The target is a non-heme iron oxygenase ferredoxin subunit from an Acidobacteriota bacterium, possibly only one domain of it. The binder is an antibody Fv, a heavy-chain variable domain paired with a light-chain one, and residues are numbered sequentially along each chain.

Target sequence: MGRLIKVANKSDLESGNGLCIEVDGRAIAVFNVNGEYFALDNTCIHRGGPLGEGFVDTVNCTVQCPWHGWIYSLQTGEATFNPGSKVEKFAVLVEGEDIKVEFD
Starting design, heavy chain then light chain: VH: QVQLQESGAEVMKPGASVKISCKATGYTFTSHDMEWMKQRPGGGLEYIGEIVIFLNKGYYNEKFKGKATFTADTSSNTAYMQLSSLTSEDSAVYYCARDDPPIDYWGQGTTLTVSS VL: DIELTQSPATLSVTPGDSVSLSCRASQSVTSRLHWYQQKSHEPPRLLIKYASESVSGIPSRFSGSGSGTDFTLSINSVETEDFGMYFCGQTLGKVVTFGGGTKLEIK

Computed backbone of the complex, before any changes:
């Protein structure tokens, strides 16, 4: 059973962008890729860099960490070039103008 | 088995440059970053930086920018560190190490002696 | 840079003793703190990752605990092959740092 938390308005998050918000002491990165929304743990596996500030590739549906360039699939949370590394992925629900993330 | 084999000990004069190699076996070379560390006599370990092999891009501790340069050759599964403008302060054992994460397997070390 | 302070600097024990080694960080590293053993003329060996996670091939007498700023490596019943240097290292942020080490030596 999951808990839905509003994390942003659609107007705050344009396609090709990410943002970081804190929910229950956890940093969560939320992304918009051509009107589809994704949420990952904000913390890069490598050294803790902020994925929500990273470069979003809307063609490949990935984000690149701004510190050491590690690349993650927005769809799975897996590191593209280090397949044993994965950040937690969260379900996203859009209701009207509200972007919500599901937490357990 | 993961194994990192470093090049042999070097004795160099001040002002010279040296290139230390680190040949990796037992894993997919491009799937892991390679780290570089310095250990002076007396035992302290110091992080020099790392190369993200897949991107072929080095990231350096600010203390070592301009001193160390990282490269890699994916055809031979070998990472390299070049140290330039050597001084006696560069005399140390240098390690390459794989980042799993975390840093898990280390090379045997390369001893560098810089003396007149 | 995050400083790691290890204590004691030297720990003299008899084989069979149980010991604890301390590592303190100057700011929180979450659980991104790892323990390494280095014997004479050898490279470091990873013992414990992420504060308390076991590493394949490492004897179960080694265990780790802590989070944030205070970390402990415990060795239950020290064996003769355990003497050497022990370092903590942290991997939060752009720069990796290591503690100064604890020398475990025979009494």
């Amino acid at each position: 059973m999951g808990r839905l938390i509003k994390v942003a308005n659609k107007s705050d998050l344009e396609s090709g962008n990410g943002l970081c918000i804190e929910v229950d002491g956890r940093a969560i990165a939320v992304f918009n890729v051509n009107g589809e929304y994704f949420a990952l743990d904000n913390t890069c596996i490598h050294r803790g860099g902020p994925l929500g500030e990273g470069f979003v590739d809307t063609v490949n549906c990935t984000v690149q960490c701004p510190w050491h360039g590690w690349i993650y699939s927005l769809q799975t949370g897996e590191a593209t070039f280090n397949p044993g590394s994965k950040v937690e992925k969260f379900a996203v629900l859009v209701e009207g103008e509200d972007i919500k993330v599901e937490f357990d | 088995q993961v194994q990192l084999q470093e090049s042999g000990a070097e004795v160099m004069k001040p002002g010279a440059s040296v290139k230390i190699s680190c040949k990796a076996t037992g894993y997919t070379f491009t799937s892991h970053d390679m780290e570089w560390m310095k250990q002076r006599p007396g035992g302290g370990l110091e992080y020099i930086g790392e190369i993200v092999i897949f991107l072929n891009k080095g990231y350096y501790n600010e203390k070592f920018k301009g001193k160390a340069t990282f490269t890699a050759d994916t055809s031979s599964n070998t990472a390299y560190m070049q140290l330039s403008s050597l001084t006696s302060e560069d005399s140390a054992v240098y390690y390459c190490a794989r980042d799993d994460p975390p840093i898990d397997y280390w090379g045997q070390g390369t001893t560098l002696t810089v003396s007149s | 840079d995050i400083e790691l302070t290890q204590s004691p600097a030297t720990l003299s024990v008899t084989p069979g003793d149980s010991v604890s080694l301390s590592c303190r960080a100057s700011q929180s590293v979450t659980s991104r703190l790892h323990w390494y053993q280095q014997k004479s003329h050898e490279p470091p060996r990873l013992l414990i990752k992420y504060a308390s996670e076991s590493v394949s091939g490492i004897p179960s007498r080694f265990s780790g605990s802590g989070s944030g700023t205070d970390f402990t490596l415990s060795i239950n019943s020290v064996e003769t092959e355990d003497f050497g240097m022990y370092f903590c290292g942290q991997t939060l942020g752009k720069v990796v740092t290591f503690g100064g080490g604890t020398k475990l030596e025979i009494k």

Nothing here is measured: the structures, and every change in binding, are computed. The site on the target is built mostly from loops, one running from Thr43 to Gly48, one holding Trp67 and His68, and one around Phe81 and Asn82, with a strand at Gly69 to Ile71 beside them. It mixes a positive charge (Arg47), aromatic surface (Trp67, Trp70, Phe81) and exposed backbone. In the starting design, heavy-chain Glu35, Glu50 and Asp99 all form salt bridges with target Arg47, while the light chain reaches the Cys44 to Arg47 stretch and Trp67. Each variant below is built on the running best, and its mutations are carried forward only if it ranks better.

The first variant combines four mutations. Heavy-chain Glu50Thr replaces a residue that hydrogen-bonds to target His46 and forms a salt bridge with Arg47. Heavy-chain Phe54Trp alters a ring resting on target Phe81, heavy-chain Asp100Glu sits near target Asn82 and Ser85 with little contact, and light-chain Gly93Gln changes a residue whose backbone pairs with that of target Arg47. By the model, this variant is less likely to bind, so the running best stays as it is. Trp54 now reaches target Ile71 as well as Phe81, and Gln93 keeps its backbone bond, but Thr50 makes only slight contact. Losing a negative charge beside Arg47 may be the main cost, though the four mutations cannot be separated.

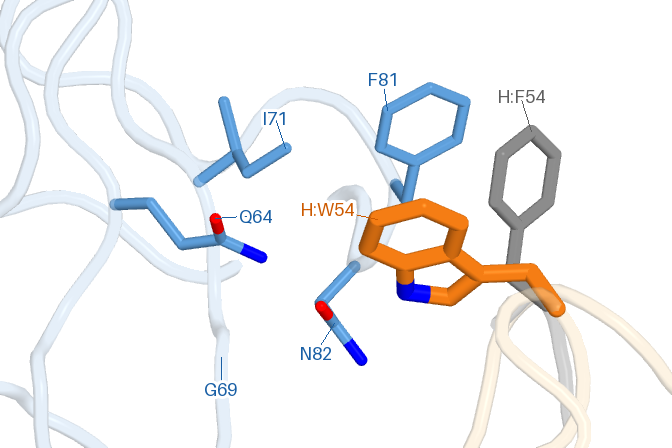
Heavy-chain Phe54Trp, with the old side chain in gray, the new one in orange and target residues, including Ile71 and Phe81, in blue. Dashes in these pictures mark polar contacts in a single prediction; the text follows the consensus of the predictions, so the two can differ.

Next come heavy-chain Tyr59Leu and light-chain Arg32Lys. Tyr59 lies against target His68 and its side chain hydrogen-bonds to that residue's backbone; the Arg32 side chain bonds to the backbone of target Cys44, Ile45 and His46. The pair is predicted to bind more weakly than the running best, which is kept. Leu59 still covers His68 but cannot hydrogen-bond through its side chain, and Lys32 holds only the backbone of Ile45. Fewer polar contacts on both chains probably explain the drop, without showing which mutation matters more.

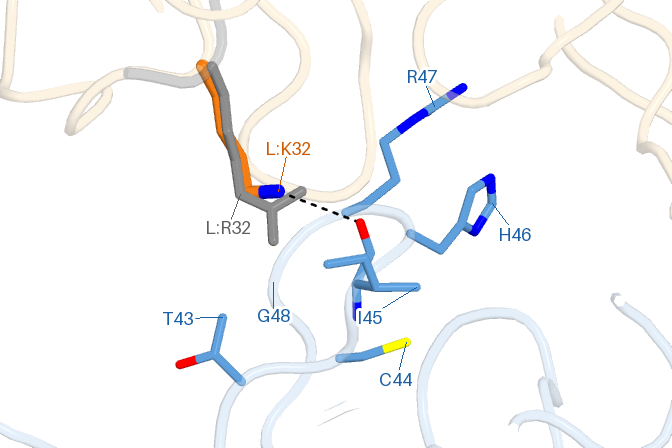
Light-chain Arg32Lys, drawn with target residues Cys44, Ile45 and His46.

The next variant carries heavy-chain Asp33Gln and Phe54Trp with light-chain Thr91Glu and Leu92Ile. Asp33 hydrogen-bonds to target His46 and Trp70 and packs against Trp70; Phe54 sits on Phe81; Thr91 and Leu92 lie close to Arg47 with only light contact. The model again ranks the variant as less likely to bind, and none of the four is carried forward. Glu91 does gain a salt bridge with Arg47, and Trp54 spreads over Trp70, Phe81 and Asn82. Against that, Gln33 loses His46, and the heavy-chain Tyr59 bond to the His68 backbone disappears. One more charge near Arg47 is apparently not enough to offset such losses.

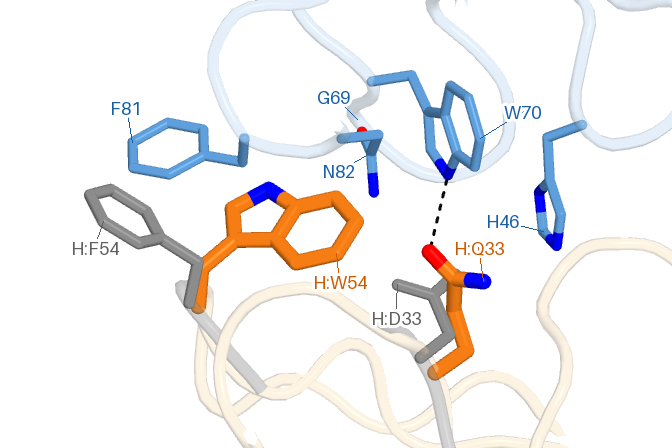
Heavy-chain Asp33Gln and Phe54Trp, drawn with target residues His46, Trp70 and Phe81.

A single mutation follows, light-chain Leu92Gly. Leu92 sits in the third light-chain loop, lightly touching target Arg47 and Gly48. Without its side chain, the variant is predicted to bind more weakly, and Leu92 remains. Some contacts actually appear, among them a hydrogen bond from heavy-chain Tyr47 to Arg47, but the backbone pairing between light-chain Gly93 and Arg47 is lost. Glycine is the most flexible residue, so the loop may hold its shape less well.

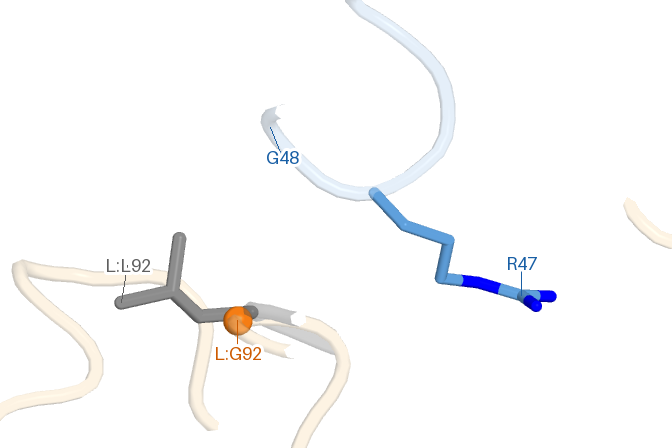
Light-chain Leu92Gly, drawn with target residues Arg47 and Gly48.

Four mutations come together next: heavy-chain His32Tyr, Asp33Thr and Ile53Leu, and light-chain Val55Leu. His32 grazes target Asn82, Asp33 has the His46 and Trp70 contacts already described, and the other two residues have no steady contact with the target. The model sees essentially no change, and the running best is retained. Thr33 has only slight contact with His46 and Trp70, yet heavy-chain Ser31 now packs on Asn82 and light-chain Thr91 on Arg47. These gains may balance the loss at position 33.

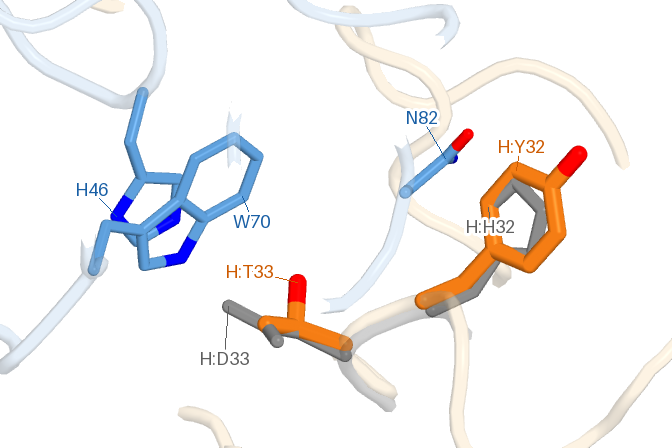
Heavy-chain Asp33Thr and His32Tyr, drawn with target residues His46, Trp70 and Asn82.

Another group of four is heavy-chain Glu35Arg, Val52Tyr and Asp100Gly with light-chain Gly93Ala. Glu35 forms a salt bridge with target Arg47, Val52 lies near His68 and Trp70, Asp100 is close to Asn82 and Ser85, and Gly93 pairs backbone to backbone with Arg47. This variant is much less likely to bind, by the model, and all four mutations are dropped. Its predicted placement on the target is too uncertain for new contacts to be read. A plausible contributor is Arg35, which would set one positive charge against another at Arg47.

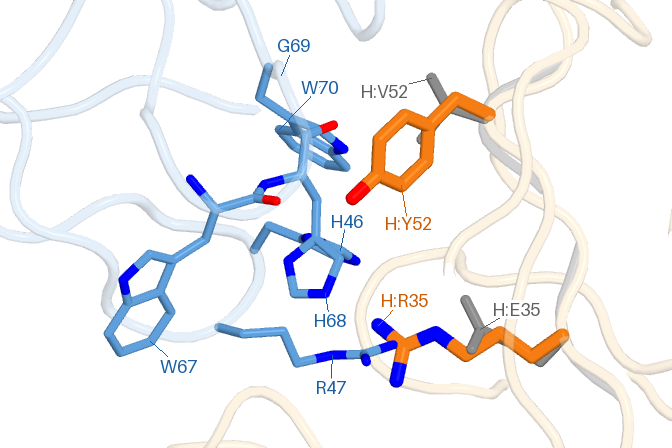
Heavy-chain Val52Tyr and Glu35Arg, with the variant laid onto the earlier design's pose near target residues Arg47, His68 and Trp70.

Light-chain Arg32Ile tests position 32 alone. The arginine being replaced hydrogen-bonds to the backbone of three target residues, Cys44, Ile45 and His46. The variant is predicted to bind more weakly, so Arg32 stays. Ile32 has no lasting contact with the target, and light-chain Lys94 no longer packs on His68. An oily side chain cannot satisfy the exposed backbone that arginine engages, which is the likely reason.

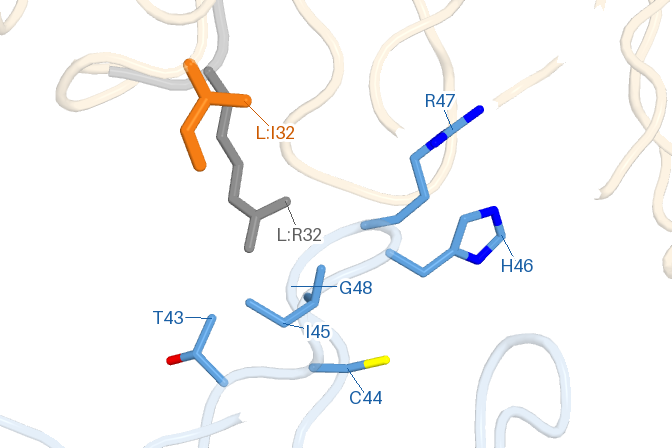
Light-chain Arg32Ile, drawn with target residues Cys44, Ile45 and His46.

Heavy-chain Tyr59Arg also stands alone. As before, Tyr59 packs on target His68 and hydrogen-bonds to its backbone. With arginine here the design is less likely to bind, by the model, and the tyrosine is kept. Arg59 still packs on His68 and bonds to the backbone of neighboring Trp67, while heavy-chain Glu50 and Val52 gain packing. The contact list therefore does not explain the result; the missing aromatic ring is one possibility.

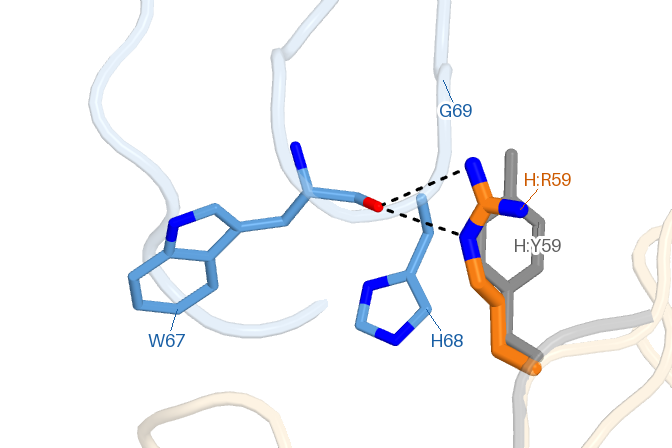
Heavy-chain Tyr59Arg, drawn with target residues Trp67 and His68.

The next pair is heavy-chain Pro101Asn and light-chain Gly93Tyr. Pro101 packs on target Trp70, and Gly93 makes the backbone pairing with Arg47. Together they are predicted to bind more weakly, and neither is adopted. Asn101 touches several residues, Trp70 included, but only slightly, and Tyr93 loses the backbone pairing. A polar side chain is probably a poorer match for Trp70 than proline, and the bulk at position 93 may add to the cost.

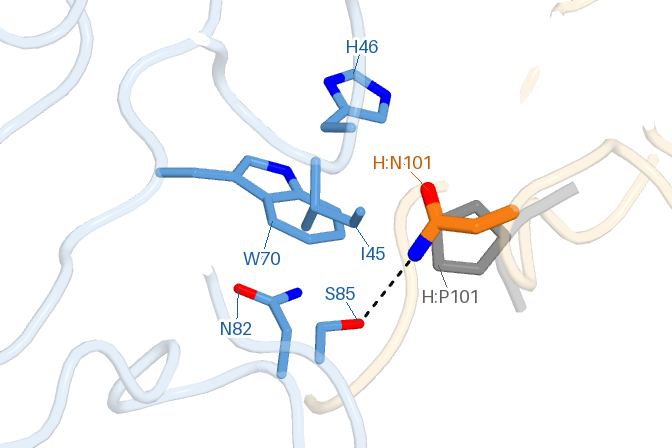
Heavy-chain Pro101Asn, drawn with target residues Ile45, His46 and Trp70.

Heavy-chain Ser31Asn is another single mutation. The backbone of Ser31 hydrogen-bonds to target Asn82, at the edge of the site. This variant is predicted to bind more tightly, and Asn31 joins the running best. The bond to Asn82 survives, the new side chain packs on target Pro83, and heavy-chain Val52 now packs on Phe81. Asparagine's larger side chain probably accounts for the added contact.

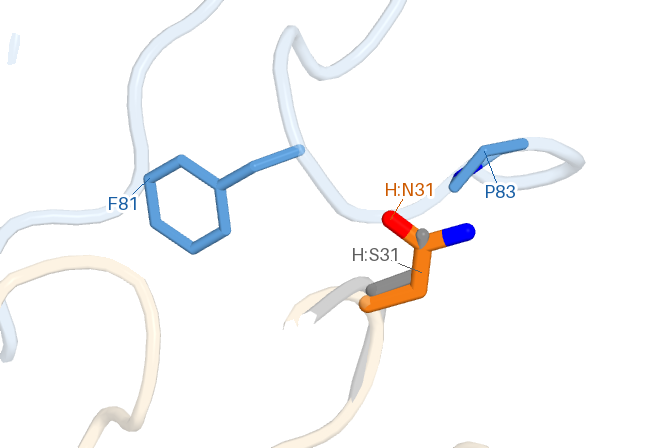
Heavy-chain Ser31Asn, drawn with target residues Phe81 and Pro83.

On this updated design, light-chain Lys94Tyr replaces a side chain that packs on target Trp67 and His68. The model rates the two as about equal, and Lys94 is kept. Tyr94 covers the same two residues and adds a backbone hydrogen bond to His68. Lysine's long carbon chain and tyrosine's ring seem to serve equally well against this surface.

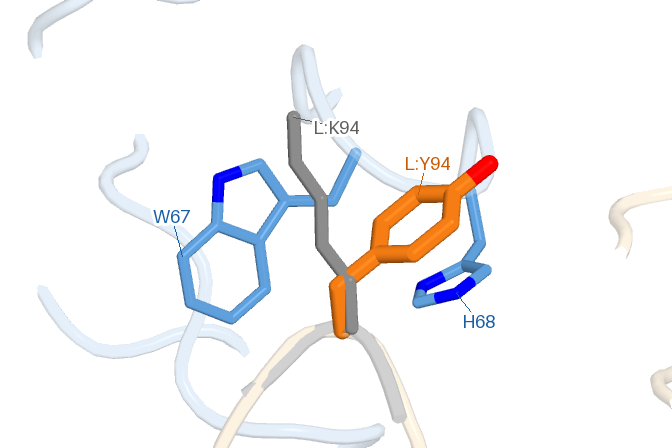
Light-chain Lys94Tyr, drawn with target residues Trp67 and His68.

Heavy-chain Leu55Ile is a subtler swap. In the running best, Leu55 packs on target Gly69 and Phe81. Predicted binding is again about level, so leucine remains. Ile55 keeps Gly69 but gives up Phe81. The two side chains are equally oily and the same size, which fits so small an effect.

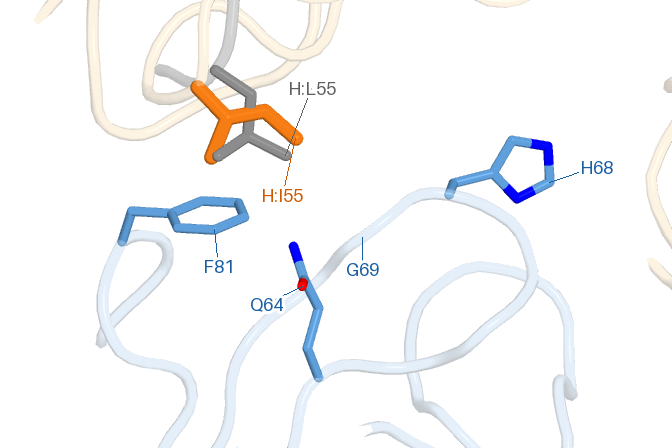
Heavy-chain Leu55Ile, drawn with target residues Gly69 and Phe81.

Heavy-chain His32Tyr returns, this time with heavy-chain Glu35Asp. His32 still only grazes target Asn82, and Glu35 holds its salt bridge with Arg47. The variant is more likely to bind, by the model, and both mutations are carried forward. Asp35 keeps the salt bridge, Tyr32 reaches toward Pro83, and Tyr59 now packs on Trp67 too, although Asp33 loses its bond to His46 and Leu55 its packing on Phe81. Asp35 preserves the negative charge facing Arg47, but the contacts do not show which mutation brings the gain.

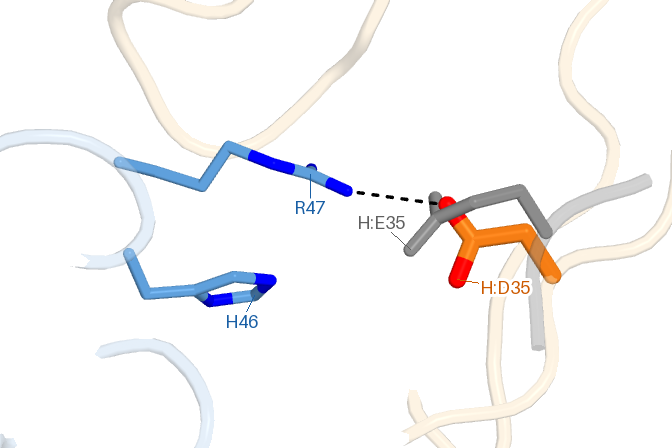
Heavy-chain Glu35Asp, drawn with target residues His46 and Arg47.

Heavy-chain Tyr59Glu is paired with light-chain Leu92Val. In the running best, Tyr59 packs on target Trp67 and His68, and Leu92 lightly touches Arg47 and Gly48. The pair is predicted to bind much more weakly, and the running best is unchanged. Glu59 loses Trp67, Val92 loses Gly48, and the backbone bond from light-chain Lys94 to His68 goes as well. Swapping an aromatic ring for a charged chain beside Trp67 is a likely contributor, though Val92 may share the blame.

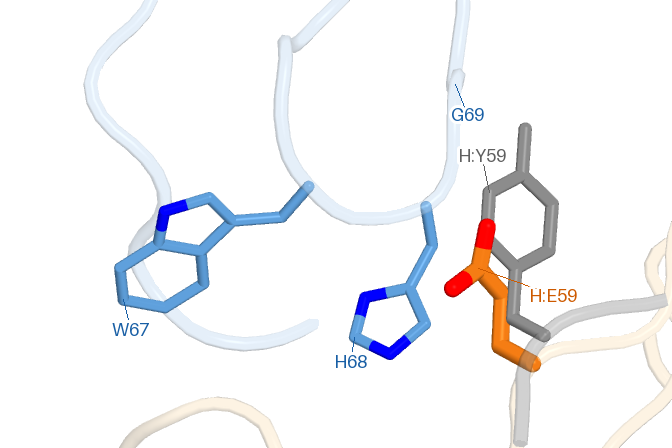
Heavy-chain Tyr59Glu, drawn with target residues Trp67 and His68.

The last variant joins heavy-chain Met34Ile, Phe54Tyr and Asp104Glu with light-chain Thr91Ser. Phe54 packs on target Phe81 and Thr91 on Arg47, while Met34 and Asp104 have no steady contact with the target. The model predicts tighter binding, and all four mutations are kept. Tyr54 packs on Thr80 as well as Phe81, Tyr32 now packs on Asn82, and Ser91 touches Arg47 only lightly. Tyrosine keeps the ring and adds a polar group, which may suit this mixed surface, but its share of the gain is not isolated.

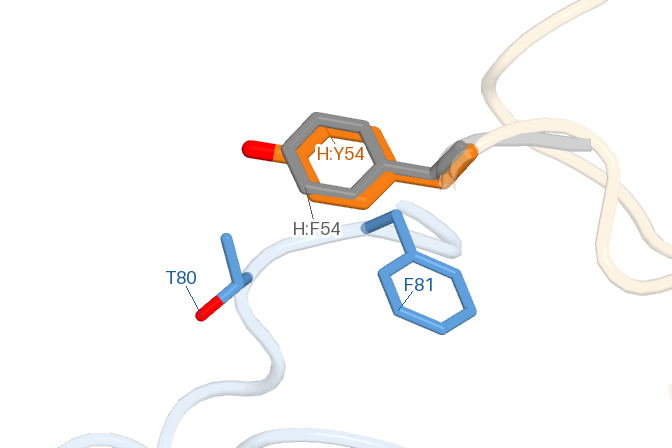
Heavy-chain Phe54Tyr, drawn with target residues Thr80 and Phe81.

This last running best is the best design overall, and the model rates it as far more likely to bind than the starting design. It carries heavy-chain Asn31, Tyr32, Ile34, Asp35, Tyr54 and Glu104, and light-chain Ser91.

Final design, heavy chain then light chain: VH: QVQLQESGAEVMKPGASVKISCKATGYTFTNYDIDWMKQRPGGGLEYIGEIVIYLNKGYYNEKFKGKATFTADTSSNTAYMQLSSLTSEDSAVYYCARDDPPIEYWGQGTTLTVSS VL: DIELTQSPATLSVTPGDSVSLSCRASQSVTSRLHWYQQKSHEPPRLLIKYASESVSGIPSRFSGSGSGTDFTLSINSVETEDFGMYFCGQSLGKVVTFGGGTKLEIK

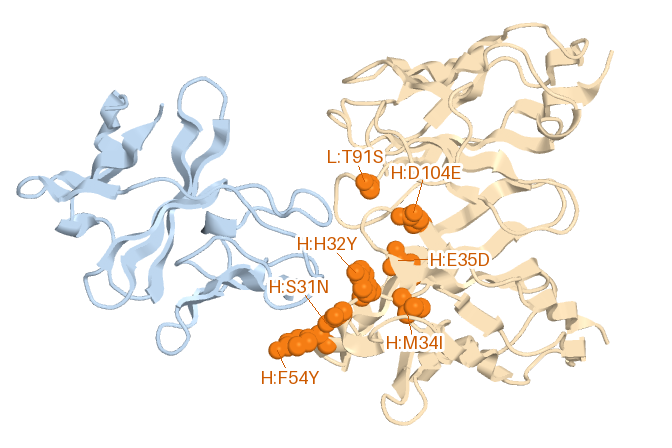
The whole final complex, with the target in pale blue, the binder in pale orange and the side chains that differ from the start as orange spheres.

What the predictions favor is a binder that answers each part of this site in kind. Target Arg47 calls for negative charge: heavy-chain Asp35, Glu50 and Asp99 all form salt bridges with it in the final design, and the variants that put arginine at 35 or threonine at 50 fare worse, though always alongside other mutations. The exposed backbone from Cys44 to His46 wants light-chain Arg32; isoleucine alone there is worse, and lysine does poorly in company. Around Trp67 and His68, heavy-chain position 59 favors tyrosine: arginine alone is worse, and leucine and glutamate both appear in weaker variants. Light-chain position 94 is more tolerant, accepting lysine or tyrosine.

Near Phe81 to Pro83, asparagine at heavy-chain 31 helps by itself, and tyrosines at 32 and 54 belong to variants that improve. Tryptophan at 54 appears only in weaker combinations, so its own effect is unknown. Heavy-chain 55 needs an oily side chain, with leucine and isoleucine about equal, and proline at 101 suits Trp70. In the third light-chain loop, it is safest to leave Gly93 and Leu92 alone: glycine at 92 is worse by itself, and every other change at either position sits in a weaker variant, its own share unresolved.